The surface we are looking at today belongs to bacterial elongation factor P. The binder covered a few strands and their connecting loops, where a phenylalanine, a methionine and a tyrosine lay among threonines and acidic side chains.

Here is the target: MCIEMDGKTFLVVDFQHCKPGKGPAFVRSKLKNLENGRVLENTFSSVSQKIEQVRVERRPYQFTYEDDLGAHFMHTETFEEINIDRNLINNYDLITDGQIVEVMFHTEKEAVLSAELPPIVDMEVIYTEPGIKGDTASTNSLKPATVNSATAKDGATIRVPLFINTGDKIRVDTRTREYYERIK

A minibinder of 69 residues met it with two helices, and began as this sequence: PSKRAQRRKFRKVMKFLRKKVRRGLSERKIKKALRLVGNLLSAKFGKRVALRQMRGFFRAMRRLLRARQ

Here is the predicted structure of the unmutated complex.
Amino acid sequence: MCIEMDGKTFLVVDFQHCKPGKGPAFVRSKLKNLENGRVLENTFSSVSQKIEQVRVERRPYQFTYEDDLGAHFMHTETFEEINIDRNLINNYDLITDGQIVEVMFHTEKEAVLSAELPPIVDMEVIYTEPGIKGDTASTNSLKPATVNSATAKDGATIRVPLFINTGDKIRVDTRTREYYERIK
Amino acid sequence: PSKRAQRRKFRKVMKFLRKKVRRGLSERKIKKALRLVGNLLSAKFGKRVALRQMRGFFRAMRRLLRARQ
């Protein structure tokens, strides 16, 4: 269920109706902002507050290329092309060639609300300094690594464990922008 | 998938191709984008159909680029 508040669209991720023994009933909710993914808590009065429900669809699109007009995507089933402002795509520089994203549409307006990478994506380390494996100071230390990107000319930077080498294939958590695991 | 549905998808790819050539994209960028579209075609209609159609799309791309010069 999605709602609109103050011109912004939210996903209701939790909902609890409360009837305290003293005072009026209220609804406690957690709302995920579809543009930035942030979750906020909100309390609704059950008496007078109007909530506008919004229909949202998730549609799968493949990245094809970018230009001065933005990022261009093609629907994986219908082949309809759309242009999405890069500001609507969190971690835009983690897009690789052929990356499929979920585009959130306001169905009545047929307007793009946001686009999301999968939670975990496969990437390749194109450069990182060799790790100092003989150093016992910390096994949890992280170092910068440049990974392949279709949207960042010089690659994207993420932090990786010291045992990661140039040429390694890795999984990256796009929600946190963190190294997830190495692909053998 | 029906032949009518296939032709509709192929027409959309041709529209995509003409648009990108008209906008002045380089041959390299257009080839790359077409190859990504080819992956979608292969997944939807199978490799044999996709390869046949992609040969046609690349031939059309070269014709359009030559005419743009």
């Amino acid at each position: 269920m999605c709602i609109e508040m103050d011109g912004k669209t939210f996903l209701v991720v939790d909902f609890q109706h409360c009837k305290p023994g003293k005072g009026p009933a209220f609804v406690r909710s957690k709302l995920k902002n579809l543009e930035n993914g942030r979750v906020l808590e909100n309390t609704f009065s059950s008496v007078s507050q109007k909530i506008e429900q919004v229909r949202v669809e998730r549609r799968p699109y493949q990245f094809t290329y970018e230009d001065d007009l933005g990022a261009h995507f093609m629907h994986t089933e219908t082949f309809e092309e759309i242009n999405i402002d890069r500001n609507l795509i969190n971690n835009y520089d983690l897009i690789t060639d052929g990356q499929i994203v979920e585009v959130m549409f306001h169905t009545e307006k047929e307007a793009v609300l946001s686009a999301e990478l999968p939670p975990i994506v496969d990437m390749e380390v194109i450069y990182t300094e060799p790790g100092i494996k003989g150093d016992t100071a910390s096994t949890n230390s992280l170092k910068p690594a440049t990974v392949n990107s279709a949207t960042a000319k010089d690659g994207a930077t993420i932090r990786v464990p010291l045992f990661i080498n140039t040429g390694d294939k890795i999984r990256v958590d796009t929600r946190t922008r963190e190294y997830y695991e190495r692909i053998k | 998938p029906s032949k009518r549905a296939q032709r509709r998808k192929f027409r959309k790819v041709m529209k995509f191709l003409r648009k990108k050539v008209r906008r002045g994209l380089s041959e390299r960028k257009i080839k790359k984008a077409l190859r990504l579209v080819g992956n979608l075609l292969s997944a939807k209609f199978g490799k044999r159909v996709a390869l046949r159609q992609m040969r046609g799309f690349f031939r059309a791309m070269r014709r359009l680029l030559r005419a743009r010069q």

Every structure and outcome here was computed rather than measured, with effects on binding inferred from how the modelled interfaces were rated. At each step, a script made one or two swaps in the best design so far. Of the residues I mention, those numbered up to 45 are the binder's, and those from 62 onward are the target's.

The first step, R to M at position 23, was predicted to weaken binding greatly. From the first helix, the arginine had formed a salt bridge with target D67. Methionine has no charge to offer that acid, which may have mattered, but the variant could not be placed reliably on the target.

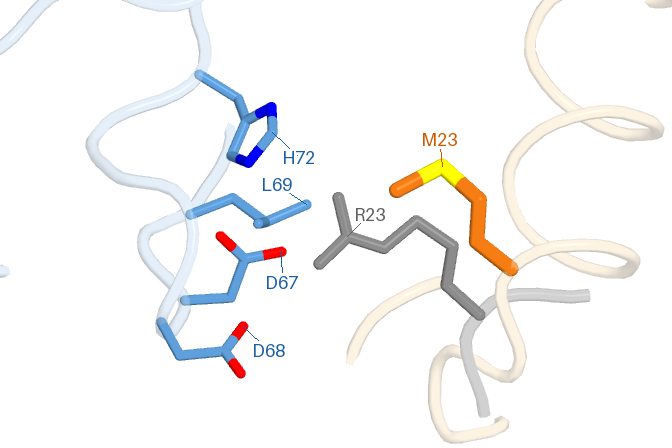
R to M at position 23 near target D67, D68, L69 and H72, with the old side chain gray, the new one orange and target residues blue. These views use one predicted model apiece and draw its polar contacts as dashes; a bond that most other predictions lack is treated as absent in the text.

A to S at position 33, in the second helix, left predicted binding about the same. The alanine had only grazed target T64 and Y65. Serine's hydroxyl made a hydrogen bond to the T64 backbone, perhaps gaining no more than it gave up with water. Alanine stayed.

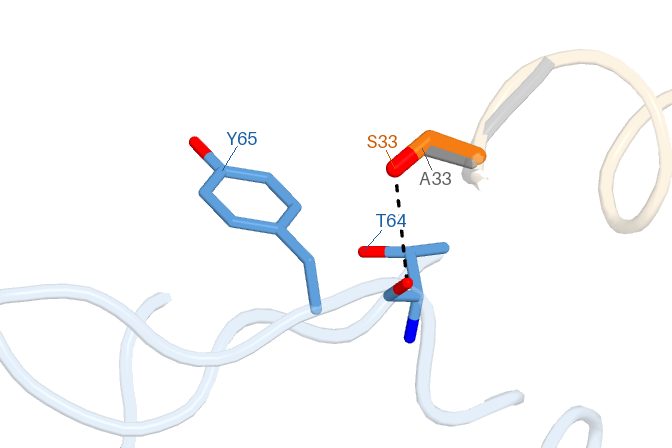
A to S at position 33, beside target T64 and Y65.

With L to Q at position 40, binding was predicted to weaken sharply. This second-helix leucine had nestled against target Q62, M74, T76 and F79. The variant gave no dependable model of the complex, but a polar amide plausibly suited the greasy M74 and F79 poorly.

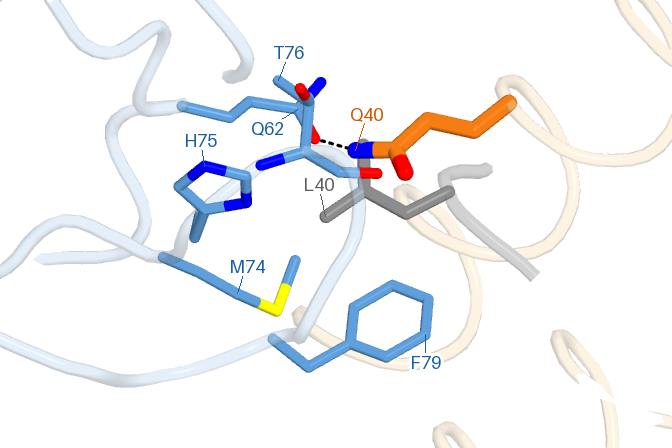
L to Q at position 40, with target Q62, M74, H75, T76 and F79.

K to A at position 9, in the first helix, was predicted to strengthen binding. Lysine had rested on target T78 and F79, while alanine touched just F79. Elsewhere, binder K19 gained a salt bridge to E81 and K44 a hydrogen bond to the E77 backbone, though V13 and V37 left F79. Removing the lysine may have let the helices settle differently. This became the best design so far.

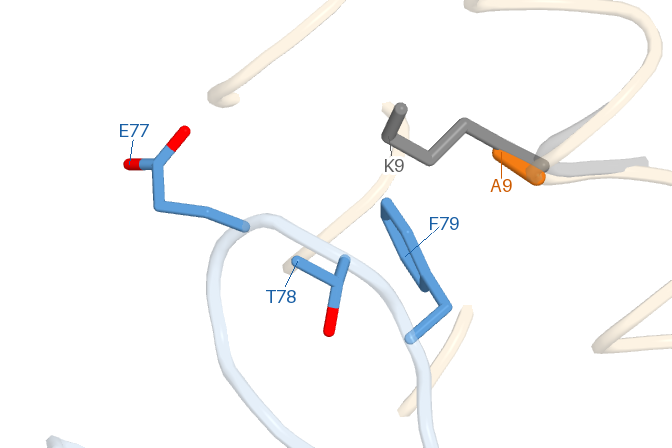
K to A at position 9, near target E77, T78 and F79.

The next step paired K to Q at position 12 with R to W at position 23, and was predicted to weaken binding. These first-helix positions still touched target F79 and L69, respectively, but lost their salt bridges to E80 and D67. The bridge from binder K19 to E81 went too. Neither swap could be blamed alone.

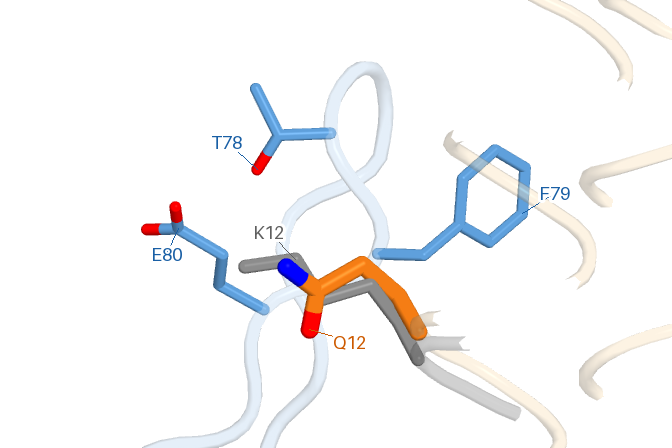
K to Q at position 12, with target T78, F79 and E80.

L to V at position 40, together with L to N at position 41, was predicted to weaken binding severely. Both leucines had pressed against target F79, and without them no trustworthy arrangement emerged. Shortening one and making the other polar probably stripped hydrophobic cover from that ring.

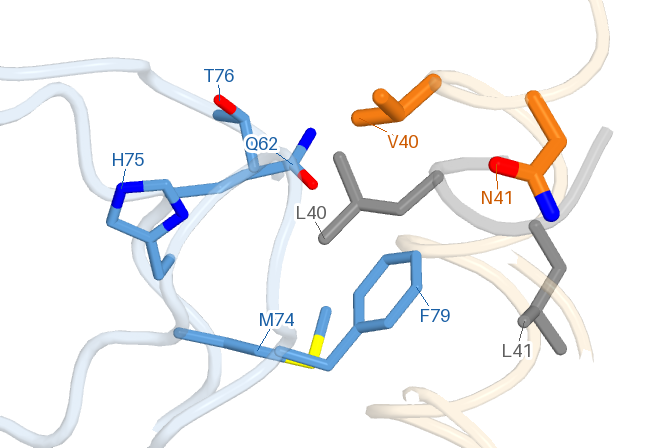
L to V at position 40 and L to N at position 41, with target Q62, M74, H75, T76 and F79.

Back on the first helix, K to H at position 20 was predicted to strengthen binding. Histidine kept lysine's hydrogen bond and packing with target Y65, and traded the salt bridge to E81 for a hydrogen bond and close contact. Binder F16 and R23 also reached Y65, and F45 reached F79. A snugger fit around the tyrosine may explain the gain, and the swap was carried forward.

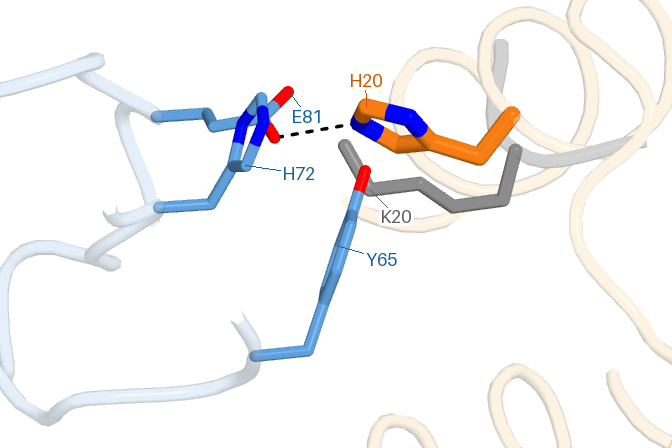
K to H at position 20, among target Y65, H72 and E81.

For L to Q at position 41, the prediction was much weaker binding. Leucine had lain against target F79, and with glutamine the binder's placement became uncertain. Since position 40 was untouched, this suggested that position 41 needed a hydrophobic side chain of its own.

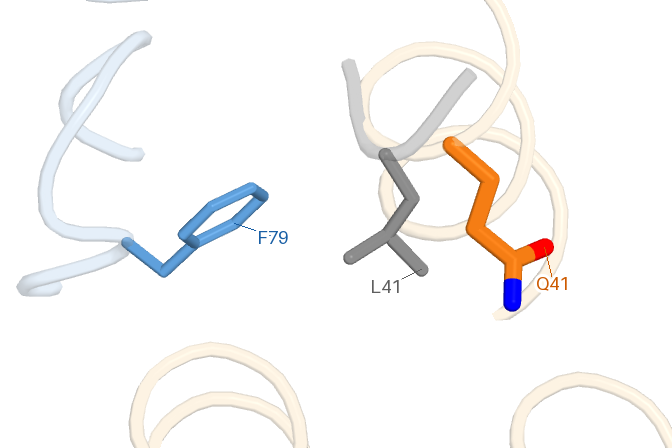
L to Q at position 41 beside target F79, with the variant laid onto the earlier design's pose.

L to S at position 40 was predicted to weaken binding by a wide margin. Serine hydrogen-bonded to target Q62 and still touched F79, but lost leucine's packing against Q62 and T76. Binder K44 also lost its hold on F79 and the E77 backbone. A new hydrogen bond apparently could not replace nonpolar bulk.

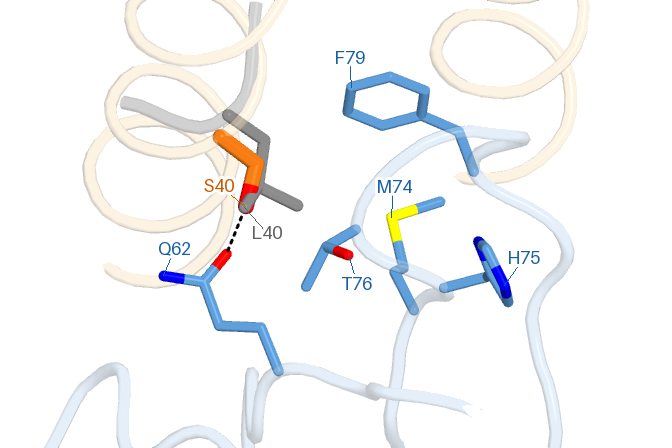
L to S at position 40, with target Q62, M74, H75, T76 and F79.

Swapping R to I at position 23 weakened predicted binding. By now the arginine had salt bridges to target D67 and D68, a hydrogen bond to Y65 and contact with L69. Isoleucine made no lasting contact, and seemed a poor match for this acidic edge.

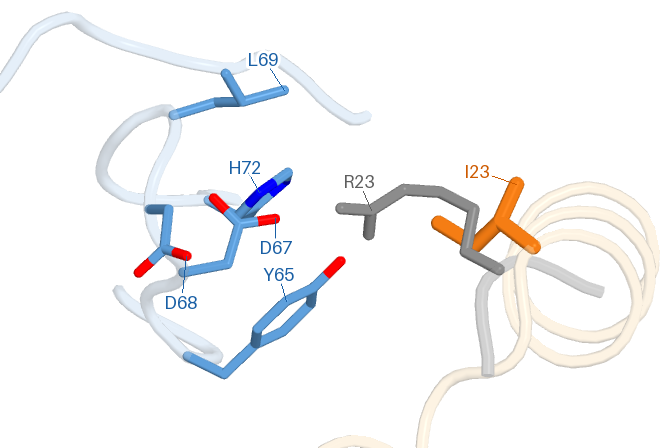
R to I at position 23, near target Y65, D67, D68, L69 and H72.

Then came K to S at position 12 with H to M at position 20, a pair predicted to strengthen binding. Serine stayed against target F79 but gave up E80, salt bridge included. Methionine stayed against Y65 but gave up histidine's hydrogen bonds and its contact with E81. Meanwhile, binder V13 gained contact with M74, and F16 with T64. Better packing may have outweighed the lost polar bonds, though the credit could not be divided. Both swaps joined the best design so far.

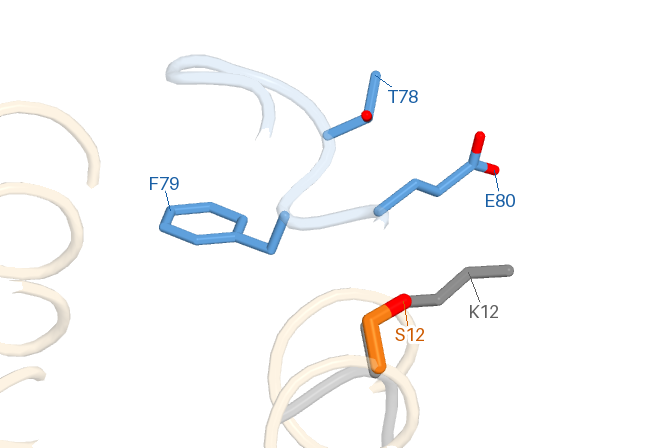
K to S at position 12, with target T78, F79 and E80.

K to H at position 32, in the second helix, made little difference to predicted binding. Both side chains leaned on target D97, with histidine offering a hydrogen bond in place of the salt bridge. Either partner seemed acceptable, and lysine remained.

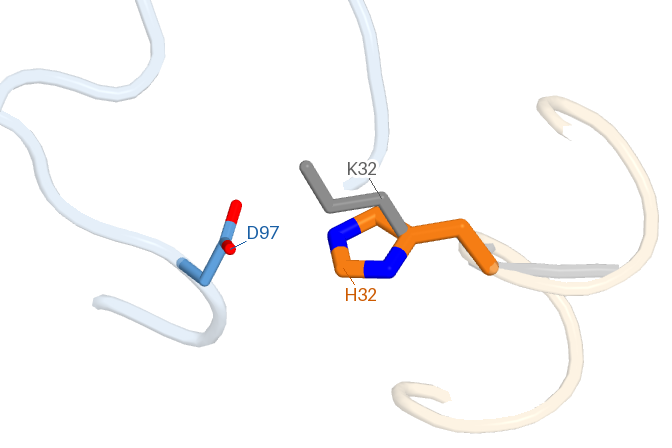
K to H at position 32, beside target D97.

After F to A at position 16, predicted binding was essentially unchanged. The ring had spread from the first helix across target T64, Y65, M74 and E81, whereas alanine only brushed M74 and E81. The contacts did not explain why that loss cost so little. Phenylalanine was retained.

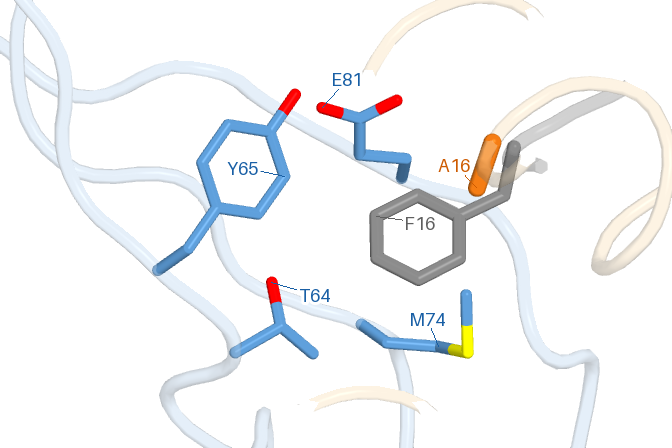
F to A at position 16, with target T64, Y65, M74 and E81.

Combining F to Y at position 16 with M to I at position 20 was predicted to weaken binding. Tyrosine hydrogen-bonded to target T64 where phenylalanine had packed, isoleucine still met Y65, and binder V13 lost M74. The added hydroxyl or the branched isoleucine might have disturbed the fit, but this step could not separate them.

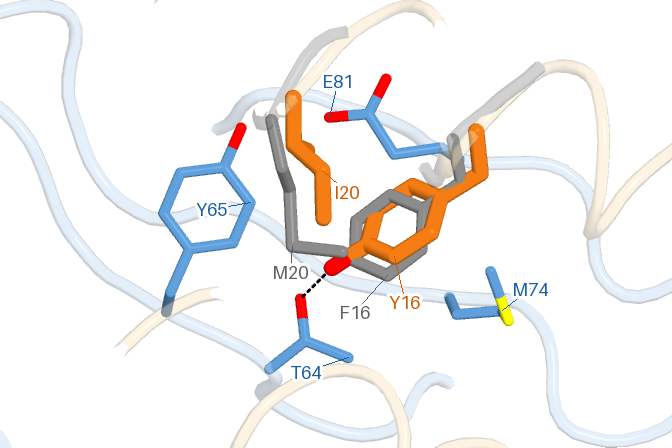
F to Y at position 16 and M to I at position 20, with target T64, Y65, M74 and E81.

On the second helix, L to K at position 36 and F to D at position 45 were together predicted to weaken binding drastically. Lysine kept leucine's contacts with target T64, D97 and G98, adding a salt bridge to D97 and a hydrogen bond to the T64 backbone. Aspartate lost phenylalanine's contact with F79, and binder K44 lost its bridge to E77. Putting charge where nonpolar side chains had packed was probably costly, at one position or both.

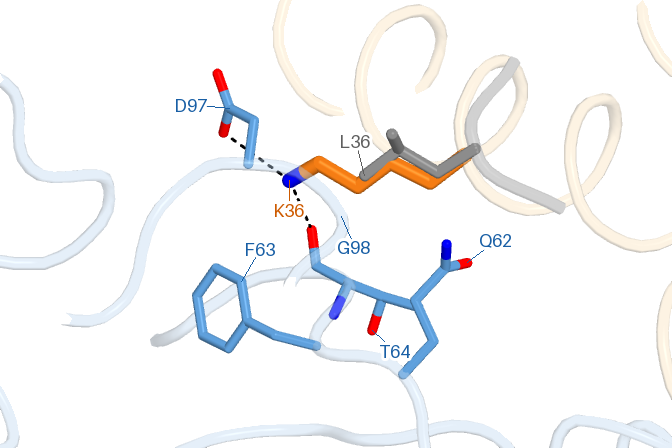
L to K at position 36, among target Q62, F63, T64, D97 and G98.

V to I at position 13 had no clear effect on predicted binding. Valine had reached from the first helix to target M74 and F79, while isoleucine touched only F79. The extra carbon seemed tolerated, but was not kept.

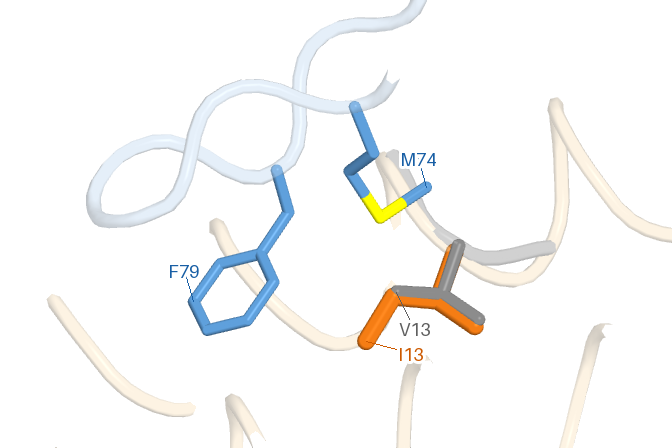
V to I at position 13, near target M74 and F79.

With A to W at position 9, predicted binding held about level. Tryptophan touched target F79, as alanine had, and binder V37 replaced F45 against that ring. So the earlier gain here may have owed more to losing lysine than to being small. Alanine stayed in place.

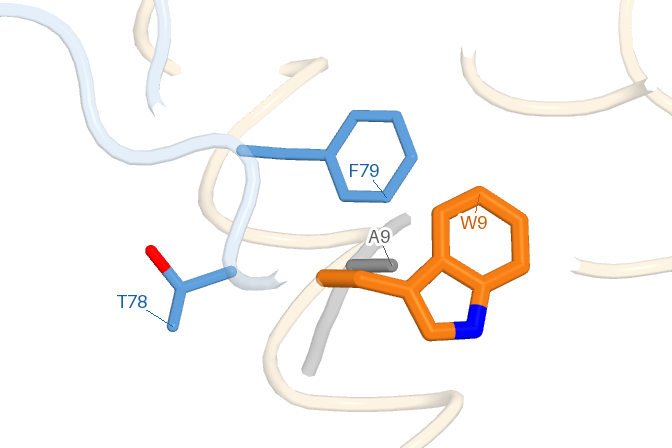
A to W at position 9, beside target T78 and F79.

R to N at position 23, along with K to E at position 44, left predicted binding much as it was. Asparagine lost the bridges to target D67 and D68, and only skimmed Y65 and D67. On the second helix, glutamate lay against E77 and F79 without lysine's salt bridge or hydrogen bond. The contacts did not account for this tolerance, but those bridges appeared dispensable in this combination. Neither swap was adopted.

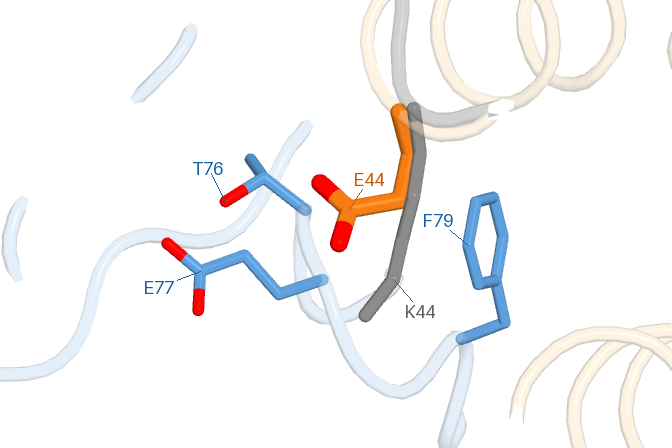
K to E at position 44, with target T76, E77 and F79.

The best design overall thus carried K to A at position 9, K to S at position 12 and K to M at position 20. It was predicted to bind far more strongly than the start, with a confidently modelled interface.

Its sequence was: PSKRAQRRAFRSVMKFLRKMVRRGLSERKIKKALRLVGNLLSAKFGKRVALRQMRGFFRAMRRLLRARQ

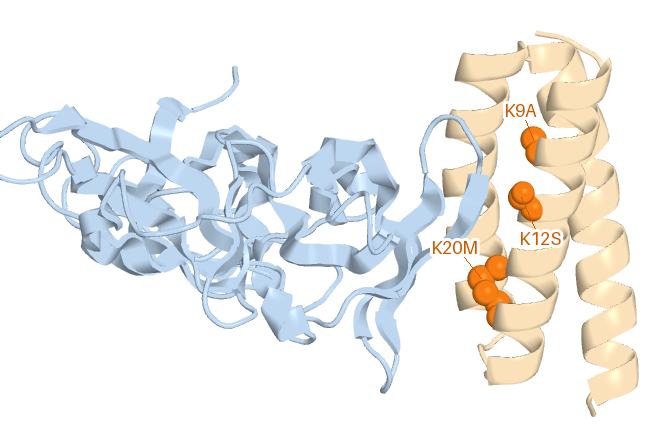
The whole final complex, with the target pale blue, the binder pale orange and side chains that differ from the start as orange spheres.

So what did this target want from a binder? Above all, the predictions favored hydrophobic cover around target F79 and M74, with leucines at binder positions 40 and 41. They also favored keeping L36 and F45, although those were tested only together. On the first helix, they preferred alanine or tryptophan to lysine at position 9, and favored serine at 12 paired with methionine at 20, against target Y65. Arginine suited position 23, beside target D67 and D68, though polar asparagine was tolerated in one pairing. Positions 13, 16, 32 and 33 each allowed some change.

The things to avoid, by these predictions, were polar side chains at 40 or 41, charges at 36 and 45 together, hydrophobic side chains at 23, and tyrosine at 16 combined with isoleucine at 20. Acidic as this surface was, an added salt bridge or hydrogen bond was no guarantee of stronger predicted binding, especially when it came at the expense of the second helix's hydrophobic face.